Substitutions in a minibinder against a Pirellulaceae tyrosine phosphatase domain protein

The target is the tyrosine specific protein phosphatases domain-containing protein from Pirellulaceae.

Target sequence: MLPYVLYVSVVWHVVRLLSREPKANALNDELVLSRRLLEHELPEGIASVVDLTCEFTEPKDRWSLQSYLCHPMLDGTGSTSNEIRELADEIIKMPKPVLIHCAQGHGRTGLVAAAVLIVSGEAKTAADAIAMIQAVRPGVELNKAQRLILEQI

Starting minibinder: NHHHGDDDEERERKARVLKLLNEFMQEYYAAFQNGDTKKQIEVFNRFVEKLAKILKGDEKTFRKVINIVLKFMKALQ

Co-folded model of the target and the binder:
């Protein structure tokens, strides 16, 4: 059996090298969305990071941040709407700007960022929140389970 | 709507590299587990040849992917 951690690391680096997608996009003055970042890639002025990965081992103090939140999520699998609402409430309270990332900055990042927009009142519906996110990071796509979670928030 | 031919070509090229990479890693690891050094070399050389064709004209990216693959091979040792 190919070692999972080695496999995931190799694939992630190759995808990173092949992608024309920016590593990070500002959603608004308060939120930045990104893929997993290398140590030197953190944008200037980021106060808080929300790390949604479960497939990587990261040093907890790799950056000097005011706040760091690790909320591991399995890629492509659903959390509950209550879990995501509570996470969004926590993110809203973090020092701004907040950078939210997963491995690629697409599904998990999109789900959580959309939840923040809905809970904060900046978006009225799941569809509106997703559209706002896709306007700045077009590669963001939520699967059916993730869309259902947003609709229940 | 961000529909460009470059976007479709980029997606296709990425898919081809990832498929090749997955095939390489599985074949190389199997050869490594069997202690088959000759097969390890053959699998690596085939990967290099096919990767060069996919990334024709992009030597910088080719070298970076090869470096990642070499680190993978070393990490198995």

All structures and binding outcomes described here are computed predictions, not measurements.

Mutant 1. p.Asn22Arg + p.Leu76Ile is predicted to be severely damaging, and the starting design remains the parent sequence. In the parent, binder Asn22 hydrogen-bonds to target Tyr7 and binder Leu76 rests against target Leu6. Arginine may be too long to keep that bond, but the mutant has no reliable modelled pose, so neither substitution can be singled out.

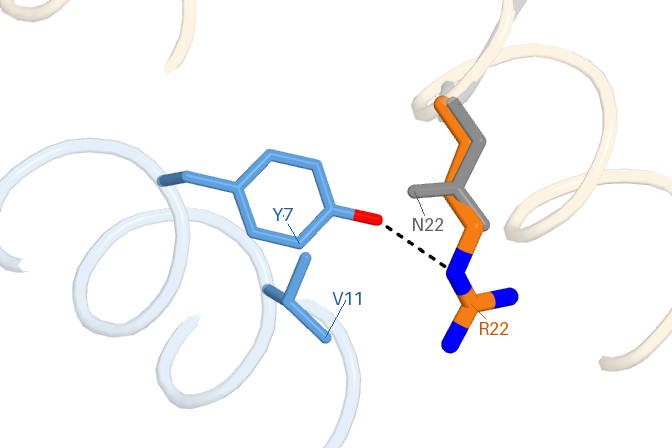
p.Asn22Arg beside target Tyr7 and Val11, with the old side chain gray, the new one orange and target residues blue. Here and below, any dashes link polar atoms that lie close in one sampled model; a bond that most other predictions lack is treated as absent in the text.

Mutant 2. p.Glu10Lys + p.Leu55Tyr ranks far worse and is dropped. Binder Glu10, in helix 1, forms a salt bridge with target Arg20, and lysine would replace that attraction with like charges. Binder Leu55, in helix 2, has no steady target contact. Repulsion is plausible, though without a dependable pose it remains an inference.

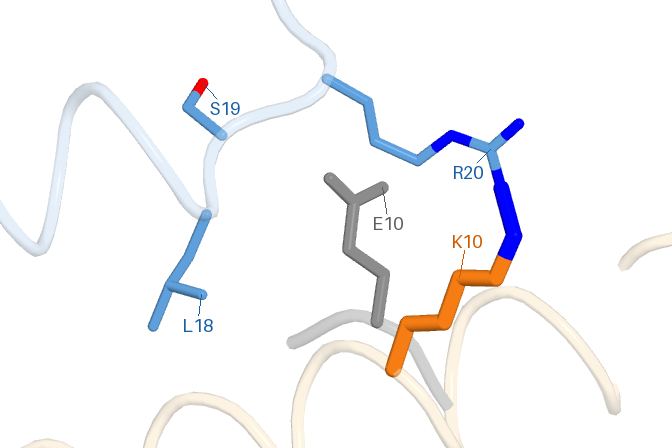
p.Glu10Lys with target Leu18, Ser19 and Arg20.

Mutant 3. With p.Lys64Leu + p.Ala75Asn, computed binding goes down sharply, so the parent stays. Both positions lie in binder helix 3, Lys64 against target Leu17 and Ala75 against target Leu6. A polar amide may suit that leucine poorly, but the mutant cannot be placed confidently enough to tell.

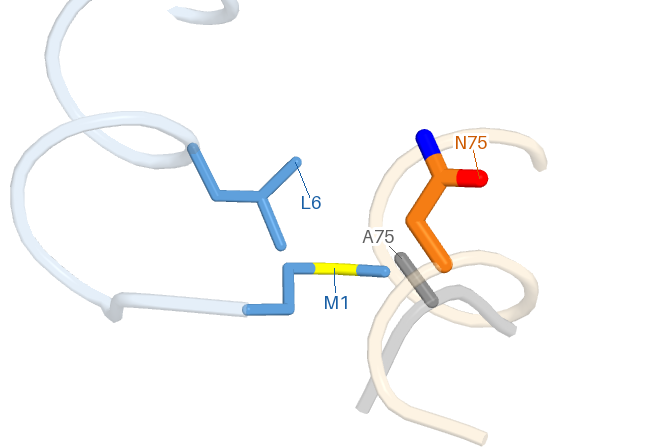
p.Ala75Asn with target Met1 and Leu6.

Mutant 4. p.Gln26His + p.Leu70Arg is predicted to be advantageous and becomes the parent sequence. Binder Gln26 has no steady partner, whereas the histidine ring lies against target Leu2. Binder position 70 makes no lasting target contact as either leucine or arginine. The ring supplies the visible gain, although an indirect contribution from the arginine is possible.

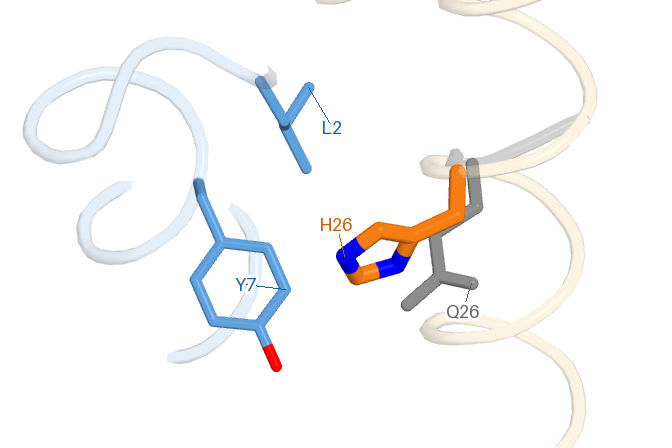
p.Gln26His with target Leu2 and Tyr7.

Mutant 5. p.His26Gln + p.Phe72Leu is predicted to be tolerated, ranking about level with the parent, which is retained. Binder position 26 loses target Leu2, while binder Leu72 keeps all of the phenylalanine's partners, target Leu2, Leu6 and Val10. Binder Met25 and Leu76 pick up target Leu2, binder Ala75 and Leu76 leave target Leu6, and binder Tyr29 loses its hydrogen bond to the backbone of target Met1. This hydrophobic patch seems able to repack at little net cost.

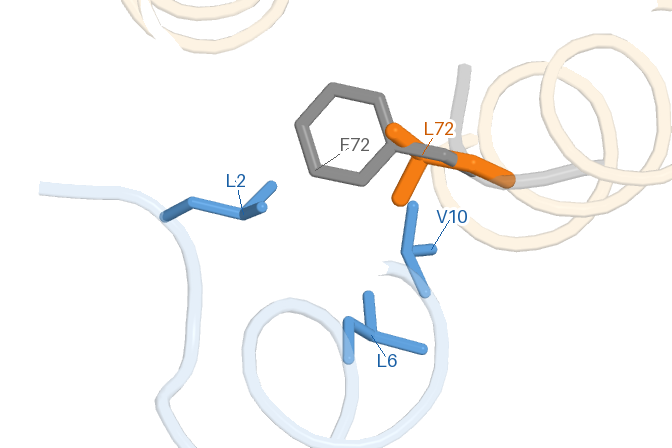
p.Phe72Leu with target Leu2, Leu6 and Val10.

Mutant 6. p.Val17Ile + p.His26Ile is predicted to be harmless but brings no gain, and is not adopted. Binder Ile17 meets target Leu18 just as valine does, while binder Ile26 loses the contact with target Leu2. Histidine has now been replaced twice without a clear penalty, suggesting that its contact is dispensable, unless the accompanying substitutions compensate.

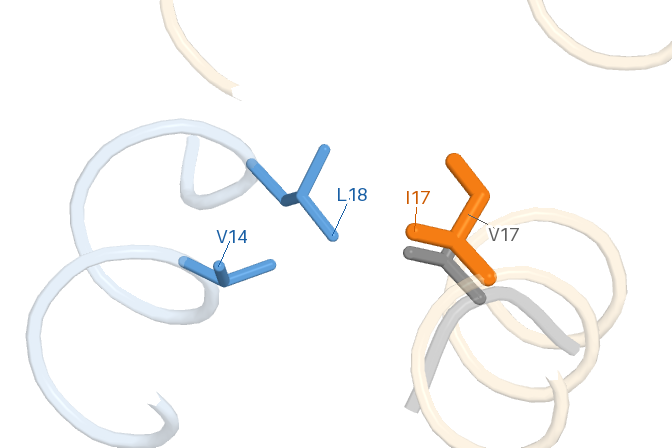
p.Val17Ile with target Val14 and Leu18.

Mutant 7. p.Leu21Val + p.Ala75Leu is predicted to weaken binding and is set aside. In the parent, binder Leu21 spans Val10, Val11 and Val14 on the target helix; the shorter valine reaches only Val14. Binder Leu18 gains a contact with target Val14, and binder Leu75 touches target Leu6 as alanine does. Lost coverage at position 21 is the likelier cause.

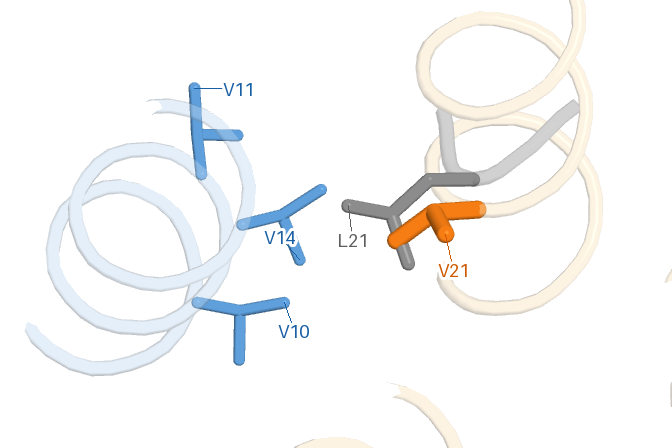
p.Leu21Val with target Val10, Val11 and Val14.

Mutant 8. p.Glu10His + p.Val65Ile ranks better and is carried forward. Binder Glu10 has a salt bridge with target Arg20 and a hydrogen bond to its backbone. Histidine still lies against Arg20 and hydrogen-bonds both to it and to the backbone of target Leu18, while binder Asp6 takes over the salt bridge. In helix 3, binder Val65 only grazes target Val14 and Leu17, whereas the larger isoleucine sits firmly on Val14. Either change, or both, could account for the gain.

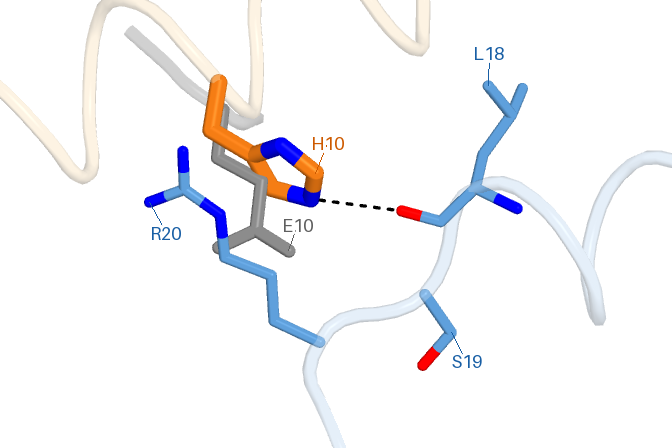
p.Glu10His with target Leu18, Ser19 and Arg20.

Mutant 9. p.His10Trp + p.Tyr29Ile is predicted to be harmful and is not kept. Binder Trp10 retains the backbone bond to target Leu18 and packs against that residue and target Arg20, but the hydrogen bond to Arg20 goes, along with the salt bridge from binder Asp6. Binder Tyr29 covers target Met1, Leu2 and Pro3 and bonds to the Met1 backbone; isoleucine keeps only Pro3 and adds target Tyr7. Binder His26 and Phe72 also lose target Leu2, though binder Leu76 gains Pro3. Both ends of the interface give up polar contacts, which the new packing apparently cannot repay.

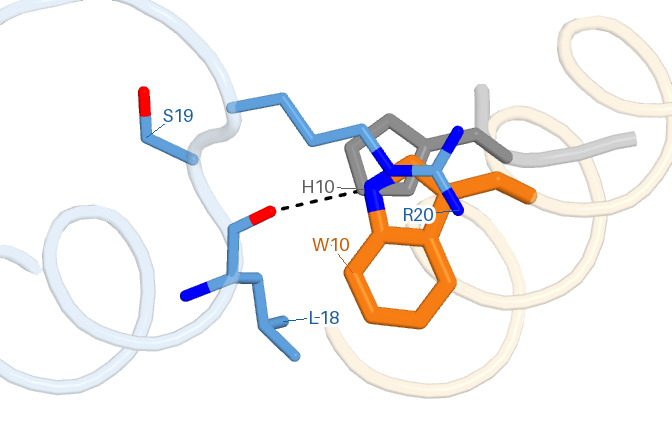
p.His10Trp with target Leu18, Ser19 and Arg20.

Mutant 10. Computed binding goes down with p.Asp7Tyr + p.Asn22Trp, leaving the parent in place. Binder Asp7 only brushes target Arg20, and its replacement finds no steady partner. Binder Trp22 packs against target Tyr7 but loses the asparagine's hydrogen bond. Together with mutant 1, this hints that a small polar side chain suits position 22, although removing a negative charge near Arg20 may also matter.

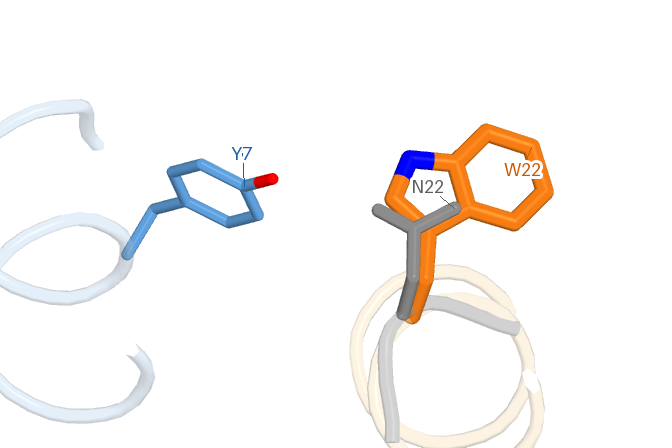
p.Asn22Trp with target Tyr7.

Mutant 11. p.Leu21Tyr + p.Ile65Tyr ranks far worse and is discarded. In the parent, both binder residues press on target Val14, with Leu21 also covering target Val10 and Val11. Two bulky rings bearing hydroxyls would probably crowd this nonpolar surface, but no trustworthy pose emerges to show it.

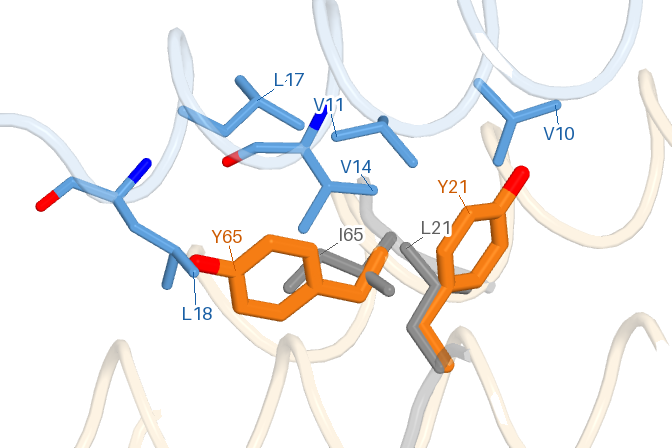
p.Leu21Tyr + p.Ile65Tyr laid onto the parent's pose, with target Val10, Val11, Val14, Leu17 and Leu18.

Mutant 12. p.Leu21Ile + p.Ile68Trp is predicted to weaken binding greatly, and the parent stands. Like valine, isoleucine at binder position 21 keeps only target Val14, and binder Leu18 again gains that residue. Binder Ile68 touches target Val10, His13, Val14 and Leu17, whereas tryptophan touches His13 alone. Neither replacement is smaller than the original, yet both cover less, which points to shape as the problem.

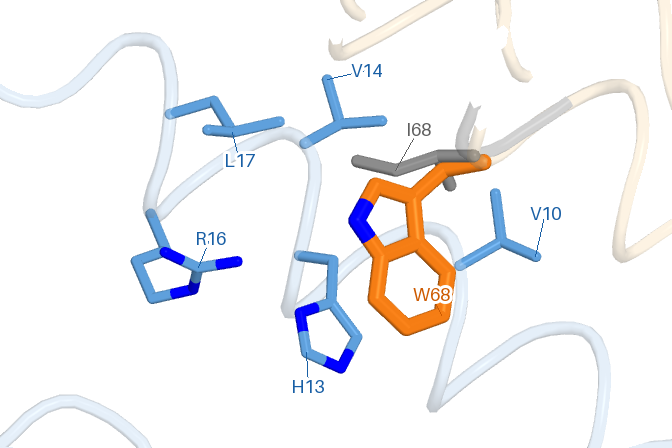
p.Ile68Trp with target Val10, His13, Val14, Arg16 and Leu17.

Mutant 13. p.Lys64Gly + p.Ile68Val is predicted to strengthen binding and becomes the parent sequence. Glycine at binder position 64 all but gives up the lysine's contact with target Leu17. Binder Val68 keeps target Val10 and His13 but releases Val14 and Leu17, and binder Ile65 now reaches Leu17. Smaller side chains may let helix 3 settle more comfortably, but the contacts alone do not explain the improvement.

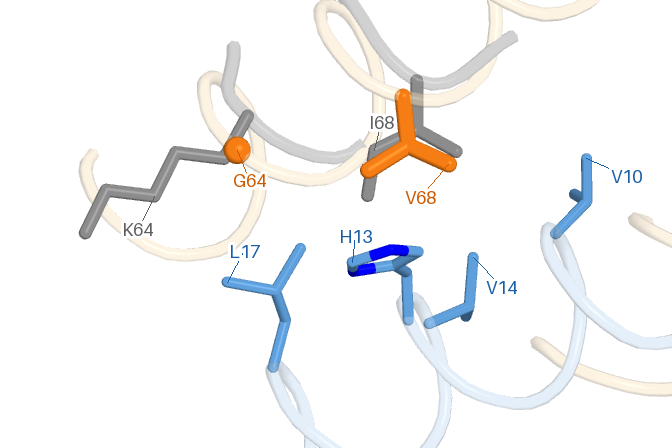
p.Ile68Val + p.Lys64Gly with target Val10, His13, Val14 and Leu17.

Mutant 14. p.Leu18Gln + p.Phe72Asp is predicted to be very harmful and is rejected. Binder Leu18 packs against target Val15 and Leu18, while glutamine hardly reaches Val15. Binder Asp72 stays beside target Leu6 and Val10 but loses Leu2. Both substitutions put polar groups against hydrophobic surface, where shedding water is costly, and a new hydrogen bond from binder Gln33 to the target Met1 backbone does not appear to compensate.

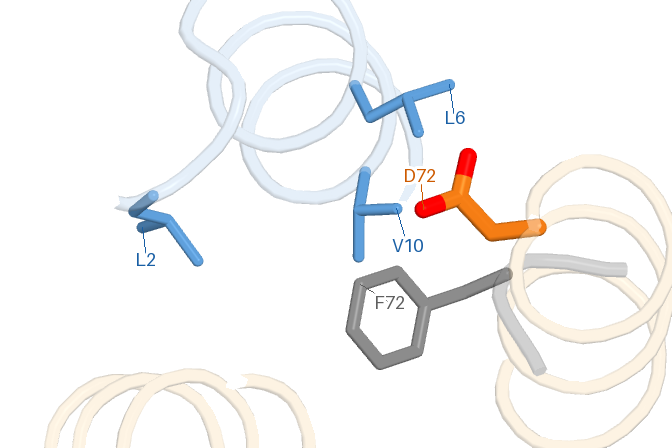
p.Phe72Asp with target Leu2, Leu6 and Val10.

Mutant 15. p.Gln33Arg + p.Gly64Ser leaves computed binding about the same, so the parent is unchanged. Binder position 33 only skims target Met1 with either side chain. Binder Ser64 restores packing against target Leu17, while binder Leu18 loses its contact with target Leu18. Position 64 seems to accept either small residue.

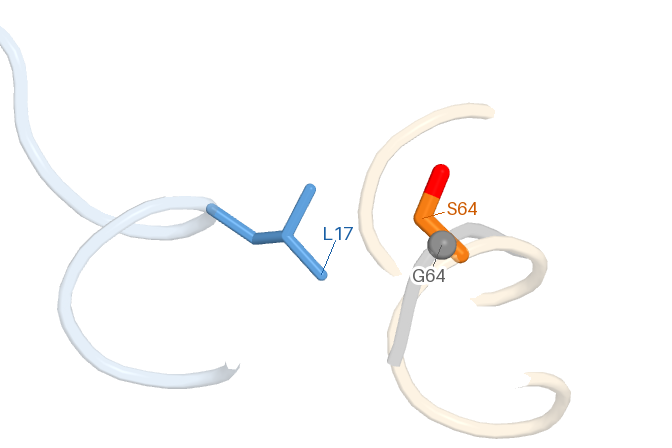
p.Gly64Ser with target Leu17.

Mutant 16. p.Tyr29Ile + p.Phe72Val is predicted to be strongly damaging and goes no further. Binder Ile29 holds only target Pro3, losing Met1, its backbone bond and Leu2. Binder Val72 keeps target Leu6 and Val10 but also lets go of Leu2. Leucine at position 72 retains that contact in mutant 5, so reach may matter more there than an aromatic ring.

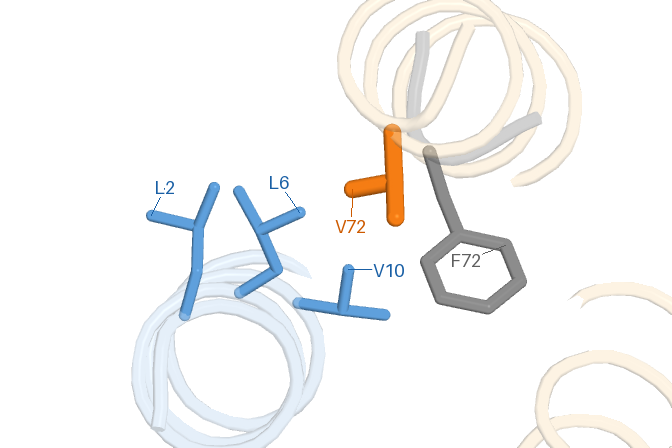
p.Phe72Val with target Leu2, Leu6 and Val10.

Mutant 17. Computed binding goes down steeply with p.Val17Phe + p.Leu21Met, and the pair is dropped. Binder Phe17 still meets target Leu18, but binder Met21 keeps only Val14 of the three target valines. Binder Asp6 loses its salt bridge to target Arg20, binder Leu18 leaves target Leu18, and binder Ile65 leaves target Val14. Such scattered losses suggest a shifted fit, which the bulky ring or the methionine could cause.

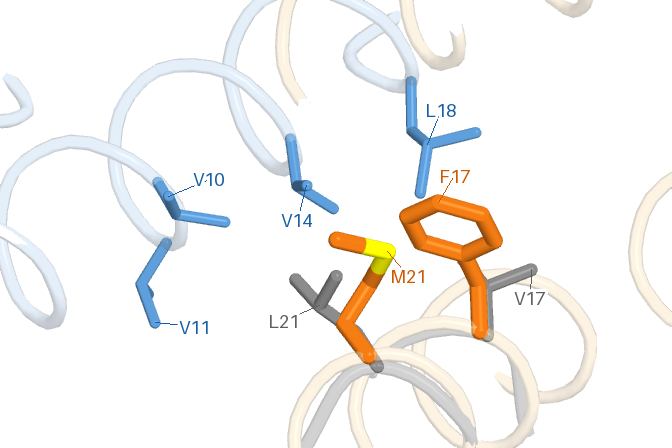
p.Leu21Met + p.Val17Phe with target Val10, Val11, Val14 and Leu18.

Mutant 18. p.Leu55Val + p.Phe72Trp ranks worse and is not taken forward. Binder position 55 loses a marginal touch on target Leu18. Binder Trp72 keeps target Leu6 and Val10 but misses Leu2, and binder Leu76 comes away from target Leu6. Tryptophan may be too bulky here, though valine could also disturb the binder's own packing.

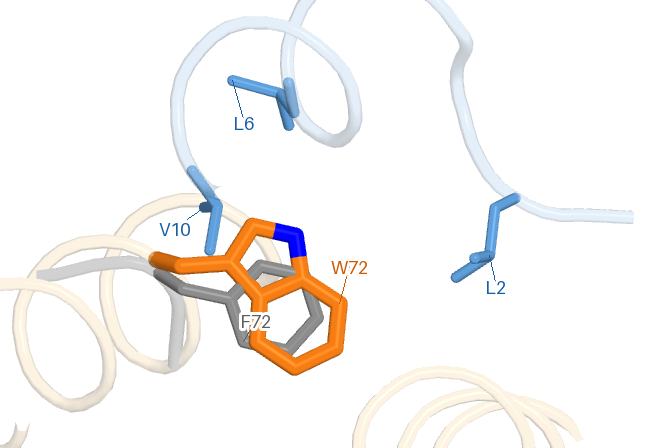
p.Phe72Trp with target Leu2, Leu6 and Val10.

The best design overall is mutant 13, which ranks far better than the start and has a confidently predicted interface. It carries p.Glu10His + p.Gln26His + p.Lys64Gly + p.Val65Ile + p.Ile68Val + p.Leu70Arg.

Final minibinder: NHHHGDDDEHRERKARVLKLLNEFMHEYYAAFQNGDTKKQIEVFNRFVEKLAKILKGDEKTFRGIINVVRKFMKALQ

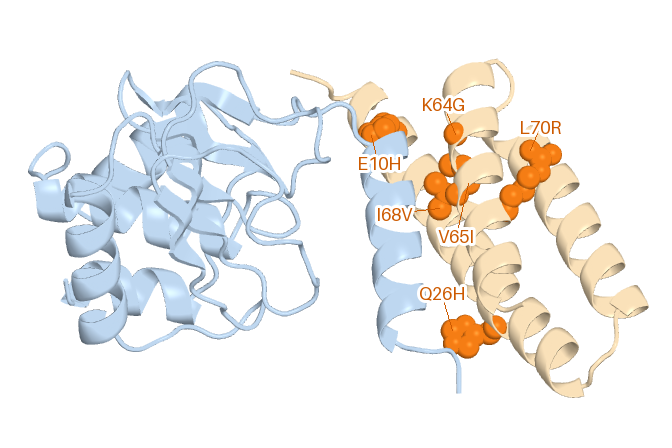
The whole final complex, with the target pale blue, the binder pale orange and side chains that differ from the start as orange spheres.

The predictions favor a close hydrophobic fit of binder helices 1 and 3 along the target's helix, with polar contacts at either end. Because substitutions come in pairs, preferences at single positions are inferences. At the center, they favor binder Leu21 across target Val10, Val11 and Val14; every mutant replacing it ranks lower. Around it, binder Val17 or Ile17 meets target Leu18, binder Leu18 covers target Val15 and Leu18, and binder Met25 covers target Tyr7 and Val10. In helix 3 they favor glycine or serine at 64, isoleucine at 65 and valine at 68, facing the target from Val10 to Leu18.

At the target's amino terminus, the predictions favor phenylalanine or leucine at binder position 72, reaching target Leu2 as well as Leu6 and Val10, with binder Ala75 and Leu76 beside Leu6. They also favor binder Tyr29 over target Met1 to Pro3, and binder Asn22 bonded to target Tyr7. At the other end, binder His10 and Asp6 give target Arg20 a hydrogen-bonding partner and a negative charge.

The predictions disfavor lysine facing target Arg20, polar replacements at binder positions 18, 72 and 75, and larger aromatic side chains at 10, 17, 21, 22, 65, 68 and 72. For this target, they favor matching shape over adding bulk.